Antibody substitutions against a MoaD/ThiS family protein

The target is a MoaD/ThiS family protein from Solidesulfovibrio, or possibly one domain of it. The site spans its C-terminal tail, a partly hydrophobic strand surface, and nearby helices and loops.

Target sequence: MSRAVSVRLLAGLARQAASAPPDGRLDLADGETVASLAARCGVDPAAVGTVLVNGRAAGPEVRLAPGDDVVFVPPITGG

Starting antibody Fv: VH: QVQLVQSGAEVKKPGSSVKVSCKASGGSFSNSIFSWVRQAPGQGLEWMGGILPIFNLLNYAQKFQGRVTITADESTSTAYMELSSLRSEDTAVYYCARLELDFEFGKKDDDDDTHIWGQGTTVTVSS VL: QSALTQPASVSASPGQSITISCTGTSSDVRQLYLVSWYQQHPGKAPKLLIFDVSKRPSGVSHRFSGSKSGNTASLTISGLQAEDEADYYCSSVGANKQLVFGTGTKVTVL

Predicted complex (target, then binder):
């Protein structure tokens, strides 16, 4: 409810994310974007297929707001 | 027990379409990536595309963009691949494959216990 | 034309070790992201052996190991057994987030 967002890291993305929040919540930094959130979680952008913000695809430059639901999805390859 | 069962062999004429089904049992259908890979006689594997049904996310190989349609029907736990404007070089075995994803916060150590392939569907395109 | 090149064939005697290379030749795949390896016996569907360069799914023998260096990934099969005779494919996710398969390698056990 504060200035936090919800973050889910699917499949092997969670293994890479050494700084990922254990309860899936992360306080929003000033001017936080999809890209800066990924970096703070330790997510390699090369390993990400799609990022969803509130169920909608979002590019790395998209700014986040308190209460946003962010999901990092691996590439849709089945591989 | 997780399984993928594909529809039977098809013989098609050039210019027509084929729709191959891939029925999944076990595991979570919506939380799985279903992908399609083909293999022409004596040739290697060729990725065609995939779908993640829970978010309706699609990814098509550039070569097949415009000719391939991949869909999923959660009510029947079945994924589909339709290839249009068939040519003789589309003769191949078509495979579906499934990778079930874990949807948890934090770390997950094992995310591919259910990476499985269907038995393949032979599609022959001849005039 | 696959951008991931493998040797066409490799052979060795039972008990020996072999290594199969997978080289990224285009800018899309040269970085070798998310490399996987698959085994395919004649008439059968492929089976995943290695994912994310070096990780084994449960149930896959520790005789299979994966690595990468530069633009080349490698699958090593140690203690070669008759049932290892099969075709082997690498795959990688390109910069465009699409899957590319390697050209395939036939392994023969002498």
């Amino acid at each position: 409810m504060s200035r936090a967002v919800s973050v889910r890291l699917l499949a092997g993305l969670a293994r890479q994310a050494a700084s990922a929040p254990p309860d899936g919540r992360l306080d929003l930094a000033d001017g936080e974007t999809v890209a800066s959130l990924a970096a703070r979680c330790g997510v390699d952008p090369a390993a990400v297929g799609t990022v969803l913000v509130n169920g909608r695809a979002a590019g790395p430059e998209v700014r986040l707001a308190p209460g946003d639901d962010v999901v990092f999805v691996p590439p849709i390859t089945g591989g | 027990q997780v399984q993928l069962v594909q529809s039977g062999a098809e013989v098609k004429k050039p210019g027509s379409s084929v729709k191959v089904s891939c029925k999944a049992s076990g595991g979570s259908f919506s939380n799985s990536i279903f992908s399609w890979v083909r293999q022409a006689p004596g040739q290697g594997l060729e990725w065609m595309g995939g779908i993640l049904p829970i978010f309706n996310l699609l990814n098509y190989a550039q070569k097949f963009q415009g000719r391939v349609t991949i869909t999923a029907d959660e009510s029947t736990s079945t994924a589909y691949m339709e290839l249009s404007s068939l040519r003789s070089e589309d003769t191949a075995v078509y495979y579906c494959a499934r990778l079930e994803l874990d949807f948890e916060f934090g770390k997950k150590d094992d995310d591919d216990d259910t990476h499985i392939w269907g038995q393949g569907t032979t599609v022959t395109v001849s005039s | 034309q696959s951008a991931l090149t493998q040797p066409a064939s490799v052979s060795a005697s039972p008990g020996q070790s072999i290594t199969i290379s997978c080289t990224g030749t285009s800018s899309d795949v040269r970085q070798l992201y998310l490399v996987s390896w698959y085994q395919q016996h004649p008439g059968k569907a492929p089976k995943l052996l290695i994912f994310d360069v070096s990780k084994r799914p449960s149930g896959v023998s520790h005789r299979f190991s994966g690595s990468k260096s530069g633009n080349t990934a490698s699958l090593t099969i140690s203690g070669l057994q008759a049932e290892d005779e099969a075709d082997y494919y690498c795959s990688s996710v390109g910069a465009n987030k699409q899957l590319v398969f390697g050209t395939g390698t036939k392994v023969t056990v002498l």

All structures and binding outcomes here are predicted rather than measured. H: and L: mark the antibody's heavy and light chains, while target residues have no prefix. Numbering is sequential along each chain.

1. Q: What comes of K to Y at position L:55 and L to M at L:99? A: Predicted binding is about the same, so the starting design stays. In CDR-L2, L:Y55 keeps the packing against R15 and removes a like-charge pairing, but the H:D109 salt bridge to R15 disappears, perhaps offsetting that relief. Either side chain at L:99 rests against T77.

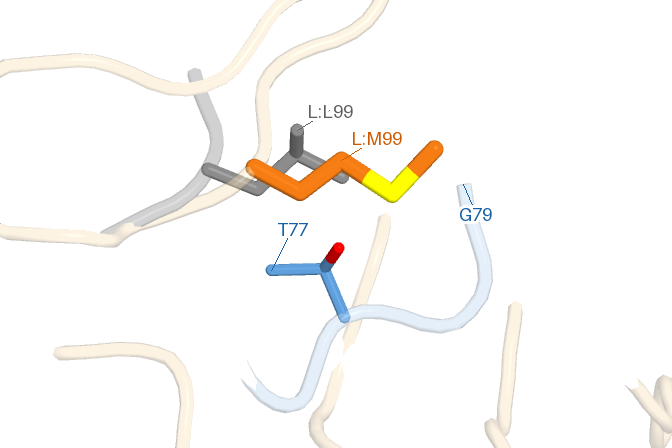
L to M at L:99 beside T77 and G79, with the old side chain gray, the new one orange and target residues blue. Each close-up shows one of several predicted models, with close polar atoms joined by dashes; some don't hold up in repeat predictions, and the text doesn't count them.

2. Q: What about F to Y at position H:105 and L to S at L:34? A: This design is superior by the score, and both substitutions are carried forward. The CDR-H3 ring still lies against V7, R8 and G24, and trades D23 for S6. Its added hydroxyl may suit this partly polar patch. The smaller L:S34 gives up P75 and only grazes G79, while the H:D109 salt bridge to R15 is lost.

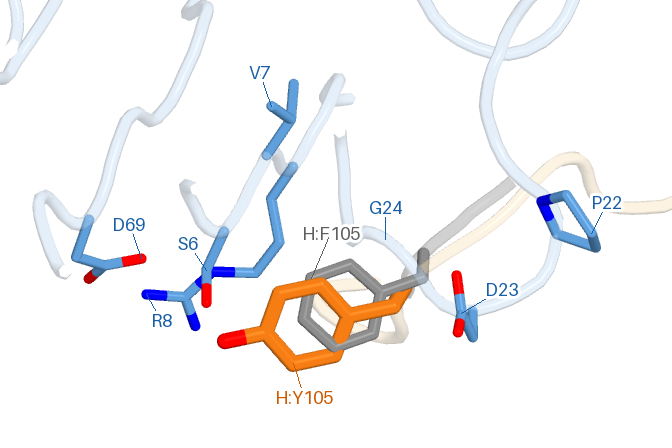
F to Y at H:105, near S6, V7, R8, G24 and D69.

3. Q: How do L to M at position H:52 and Q to L at L:98 fare? A: Predicted binding is far weaker, and neither is kept. In CDR-H2, methionine retains leucine's contact with I76 and also reaches L10. Position L:98 hardly meets T77 before or after. These contacts do not explain the loss.

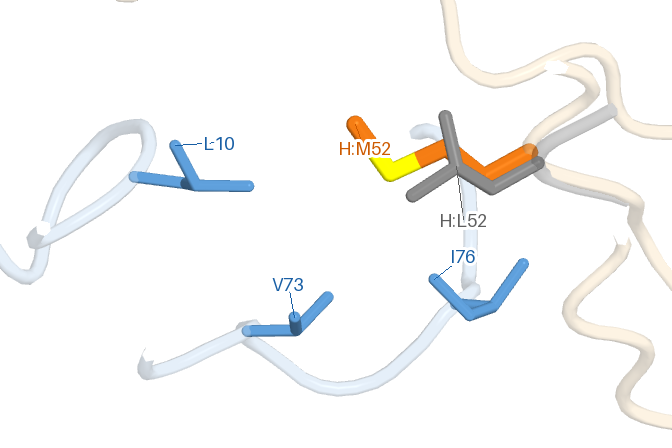
L to M at H:52, with L10, V73 and I76.

4. Q: What follows from L to R at position H:99 and D to K at L:52? A: The pair is inferior by the score and is dropped. L:D52 forms a salt bridge with R15, whereas lysine puts like charges together. In CDR-H3, arginine loses leucine's packing on G78 and only brushes A11 and the tail. Either change could be responsible.

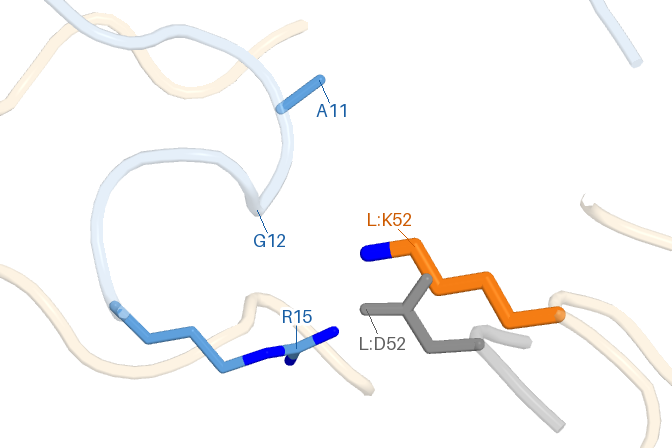
D to K at L:52, with A11, G12 and R15.

5. Q: What happens with I to A at position H:33 and I to F at H:51? A: Predicted binding is much weaker, so the best design so far stands. Alanine in CDR-H1 loses isoleucine's packing against I76 and G78, while H:51 remains marginal to the interface. The pose shifts, and H:W47 loses its hydrogen bond to the T77 backbone. A cavity at one position or extra bulk at the other may unseat the tail.

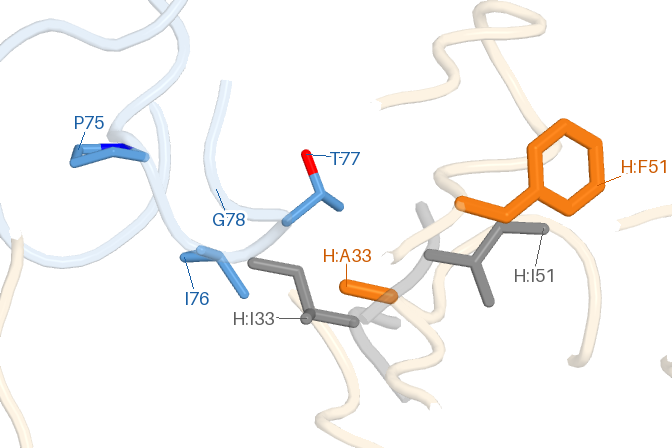
I to A at H:33 and I to F at H:51, beside P75 through G78.

6. Q: What about I to M at position H:51 and V to E at L:93? A: The score is essentially level, and neither is adopted. Glutamate in CDR-L3 keeps valine's contacts with P75 and T77 and adds a hydrogen bond to T77. The cost of partly burying a charge may cancel that gain. H:51 still only skims I76.

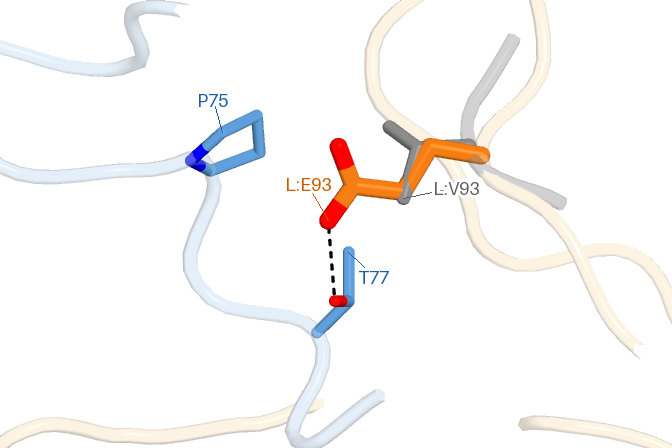
V to E at L:93, with P75 and T77.

7. Q: How do I to L at position H:51 and L to T at H:52 fare? A: They are far inferior by the score and are discarded. Beforehand, H:L52 packs against I76, which H:I51 scarcely reaches. Smaller, polar threonine may cover I76 poorly, but the variant yields no reliable pose from which to read new contacts.

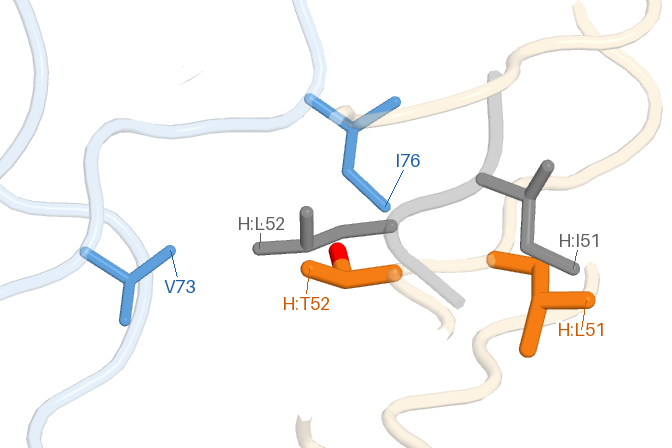
I to L at H:51 and L to T at H:52, with V73 and I76.

8. Q: What comes of L to I at position H:57 and Y back to F at H:105? A: Predicted binding is weaker, so leucine and tyrosine stay. H:I57 keeps the contacts with T50, V73 and I76, but neighbouring H:F55 loses V73. H:F105 holds V7, R8 and G24 but loses S6. This fits a preference for tyrosine, as trial 2 does, though neither isolates it.

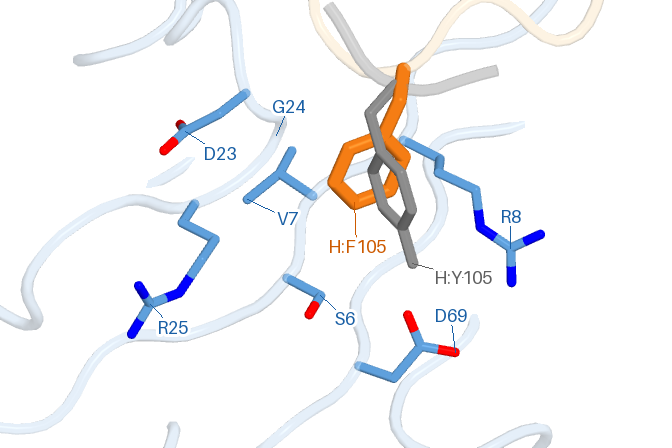
Y to F at H:105, near S6, V7, R8, G24 and D69.

9. Q: What happens with I to P at position H:33 and F to W at H:55? A: By the score this design is far inferior, and it is set aside. Proline loses the packing on I76 and G78. In CDR-H2, tryptophan keeps target L52 but trades V71 and V73 for L10. As in trial 5, the pose moves and the H:W47 bond to T77 breaks, suggesting that H:I33 helps seat the tail.

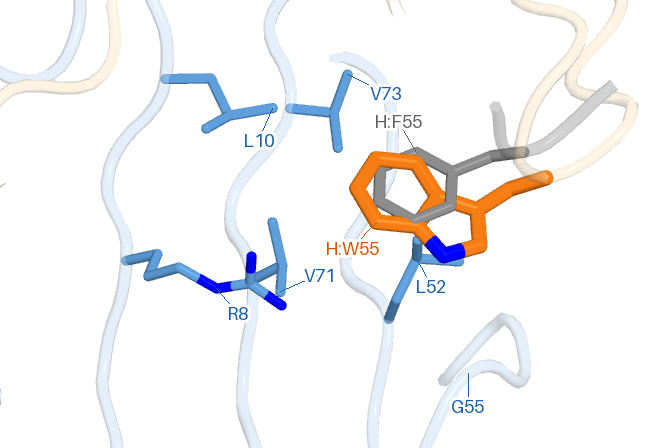
F to W at H:55, near target L10, L52, V71 and V73.

10. Q: What follows from D to E at position H:102 and K to Y at L:55? A: Predicted binding hardly changes, and the best design so far stays. Either acid at H:102 sits at the interface's fringe near L10, so extra length probably offers little. Tyrosine lies against R15, as lysine does.

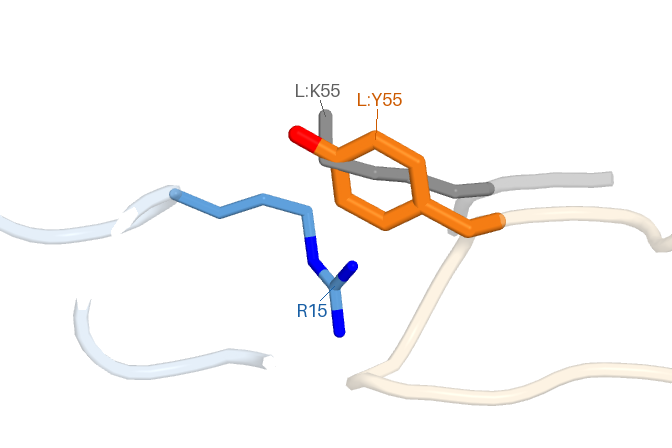
K to Y at L:55, beside R15.

11. Q: What about Y to L at position H:105 and L to N at L:99? A: Far weaker binding is predicted, and both are dropped. Leucine loses the ring's contacts with S6, V7, R8 and G24, and merely grazes A14. That patch probably favors a broad aromatic face. L:N99 still meets T77, though its polarity may also carry a cost.

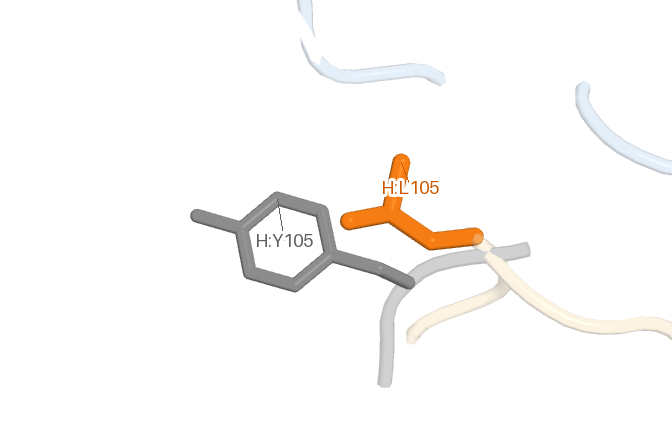
Y to L at H:105, with the old binder laid onto the new pose and no target residue near enough to draw.

12. Q: How do F to I at position H:103 and Y to W at L:33 fare? A: The score is about even, and neither is retained. Isoleucine covers L10 as phenylalanine does, suggesting that a ring is optional there. In CDR-L1, tryptophan loses tyrosine's hydrogen bond to D44 and its packing on A46, so those contacts may matter little.

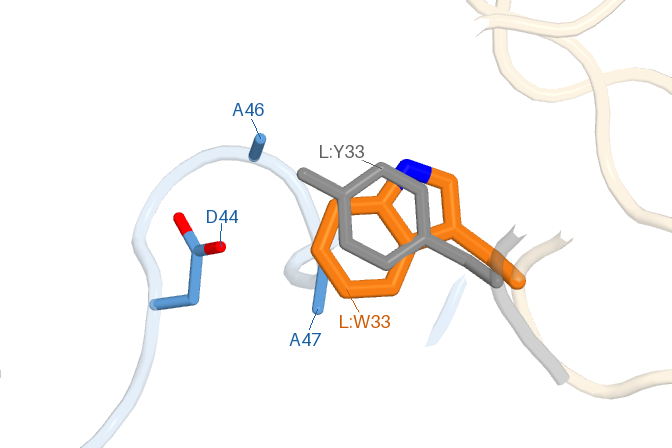
Y to W at L:33, with D44, A46 and A47.

13. Q: What comes of K to N at position L:97 and L to S at L:99? A: Predicted binding is much weaker, so CDR-L3 stays as it is. L:K97 packs against P75 and hydrogen-bonds to the backbone of A46 and V48, whereas the shorter asparagine bonds to the G49 backbone. Serine keeps the T77 contact and adds a bond to the G78 backbone. Heavy-chain packing on I76 and G78 also thins, and the new bonds apparently do not compensate.

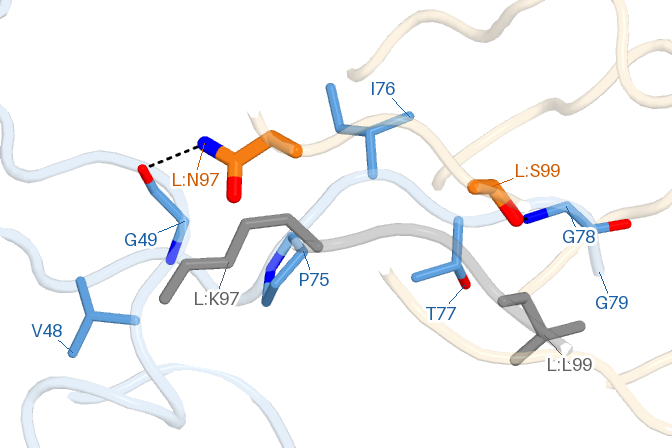
K to N at L:97 and L to S at L:99, with V48, G49 and P75 through G79.

14. Q: What happens with D to E at position H:113 and K to Y at L:55? A: Predicted binding is stronger, and both substitutions are carried forward. In CDR-H3, aspartate has no steady target contact, while the longer glutamate just reaches R15. Tyrosine replaces lysine against that same arginine, so together they may give it more favorable electrostatic surroundings. Since L:Y55 brings no gain with other partners in trials 1 and 10, the benefit may lie in glutamate or the combination.

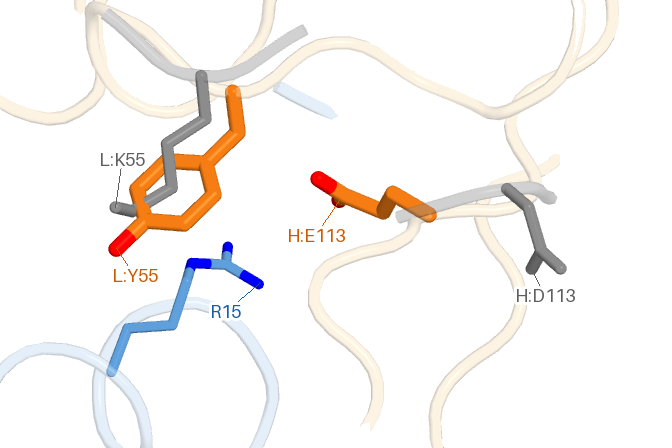
D to E at H:113 and K to Y at L:55, around R15.

15. Q: What follows from K to Y at position H:107 and R to G at L:30? A: The result is inferior by the score and is not kept. H:K107 in CDR-H3 packs against P22 and shares a backbone-to-backbone hydrogen bond with it. Tyrosine only skims A20, P21 and P22, perhaps because its bulk displaces the loop. L:30 has no steady target contact either way, although glycine could loosen CDR-L1.

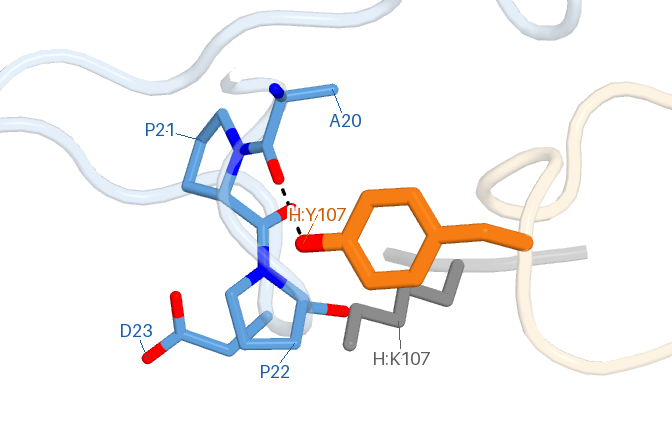
K to Y at H:107, with A20 through D23.

The overall best design comes from trial 14 and is far superior to the start by the score. It carries H:Y105, H:E113, L:S34 and L:Y55, and its interface is confidently predicted.

Final sequence: VH: QVQLVQSGAEVKKPGSSVKVSCKASGGSFSNSIFSWVRQAPGQGLEWMGGILPIFNLLNYAQKFQGRVTITADESTSTAYMELSSLRSEDTAVYYCARLELDFEYGKKDDDDETHIWGQGTTVTVSS VL: QSALTQPASVSASPGQSITISCTGTSSDVRQLYSVSWYQQHPGKAPKLLIFDVSYRPSGVSHRFSGSKSGNTASLTISGLQAEDEADYYCSSVGANKQLVFGTGTKVTVL

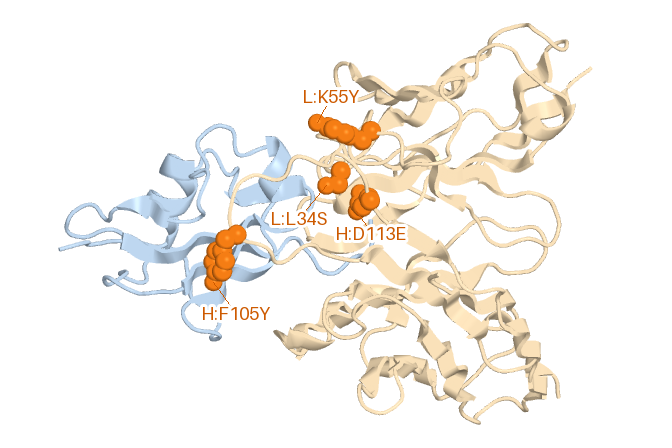
The final complex, with the target pale blue, the binder pale orange and side chains that differ from the start as orange spheres.

The predictions favor a binder that holds the target's tail with aliphatic side chains at H:33, H:52, H:57, H:99 and L:99, while H:W47, H:N59 and H:H115 hydrogen-bond to its backbone. On the strands, they favor H:F55 against target L52 and V73, a hydrophobic H:103 against L10, and an aromatic H:105. Tyrosine appears best there, and hydrogen-bonds to R8 and D69 in the final model.

Around R15, they favor acidic L:D52 and H:E113 alongside aromatic L:F51 and L:Y55. Lysine suits L:97, which reaches the A46 and V48 backbone, and H:107 beside P22. Paired substitutions leave individual effects uncertain, but the predictions argue against reversing the charge at L:52, removing the H:105 ring, or swapping the hydrophobic residues at H:33, H:52, H:99 and L:99 for smaller or polar ones.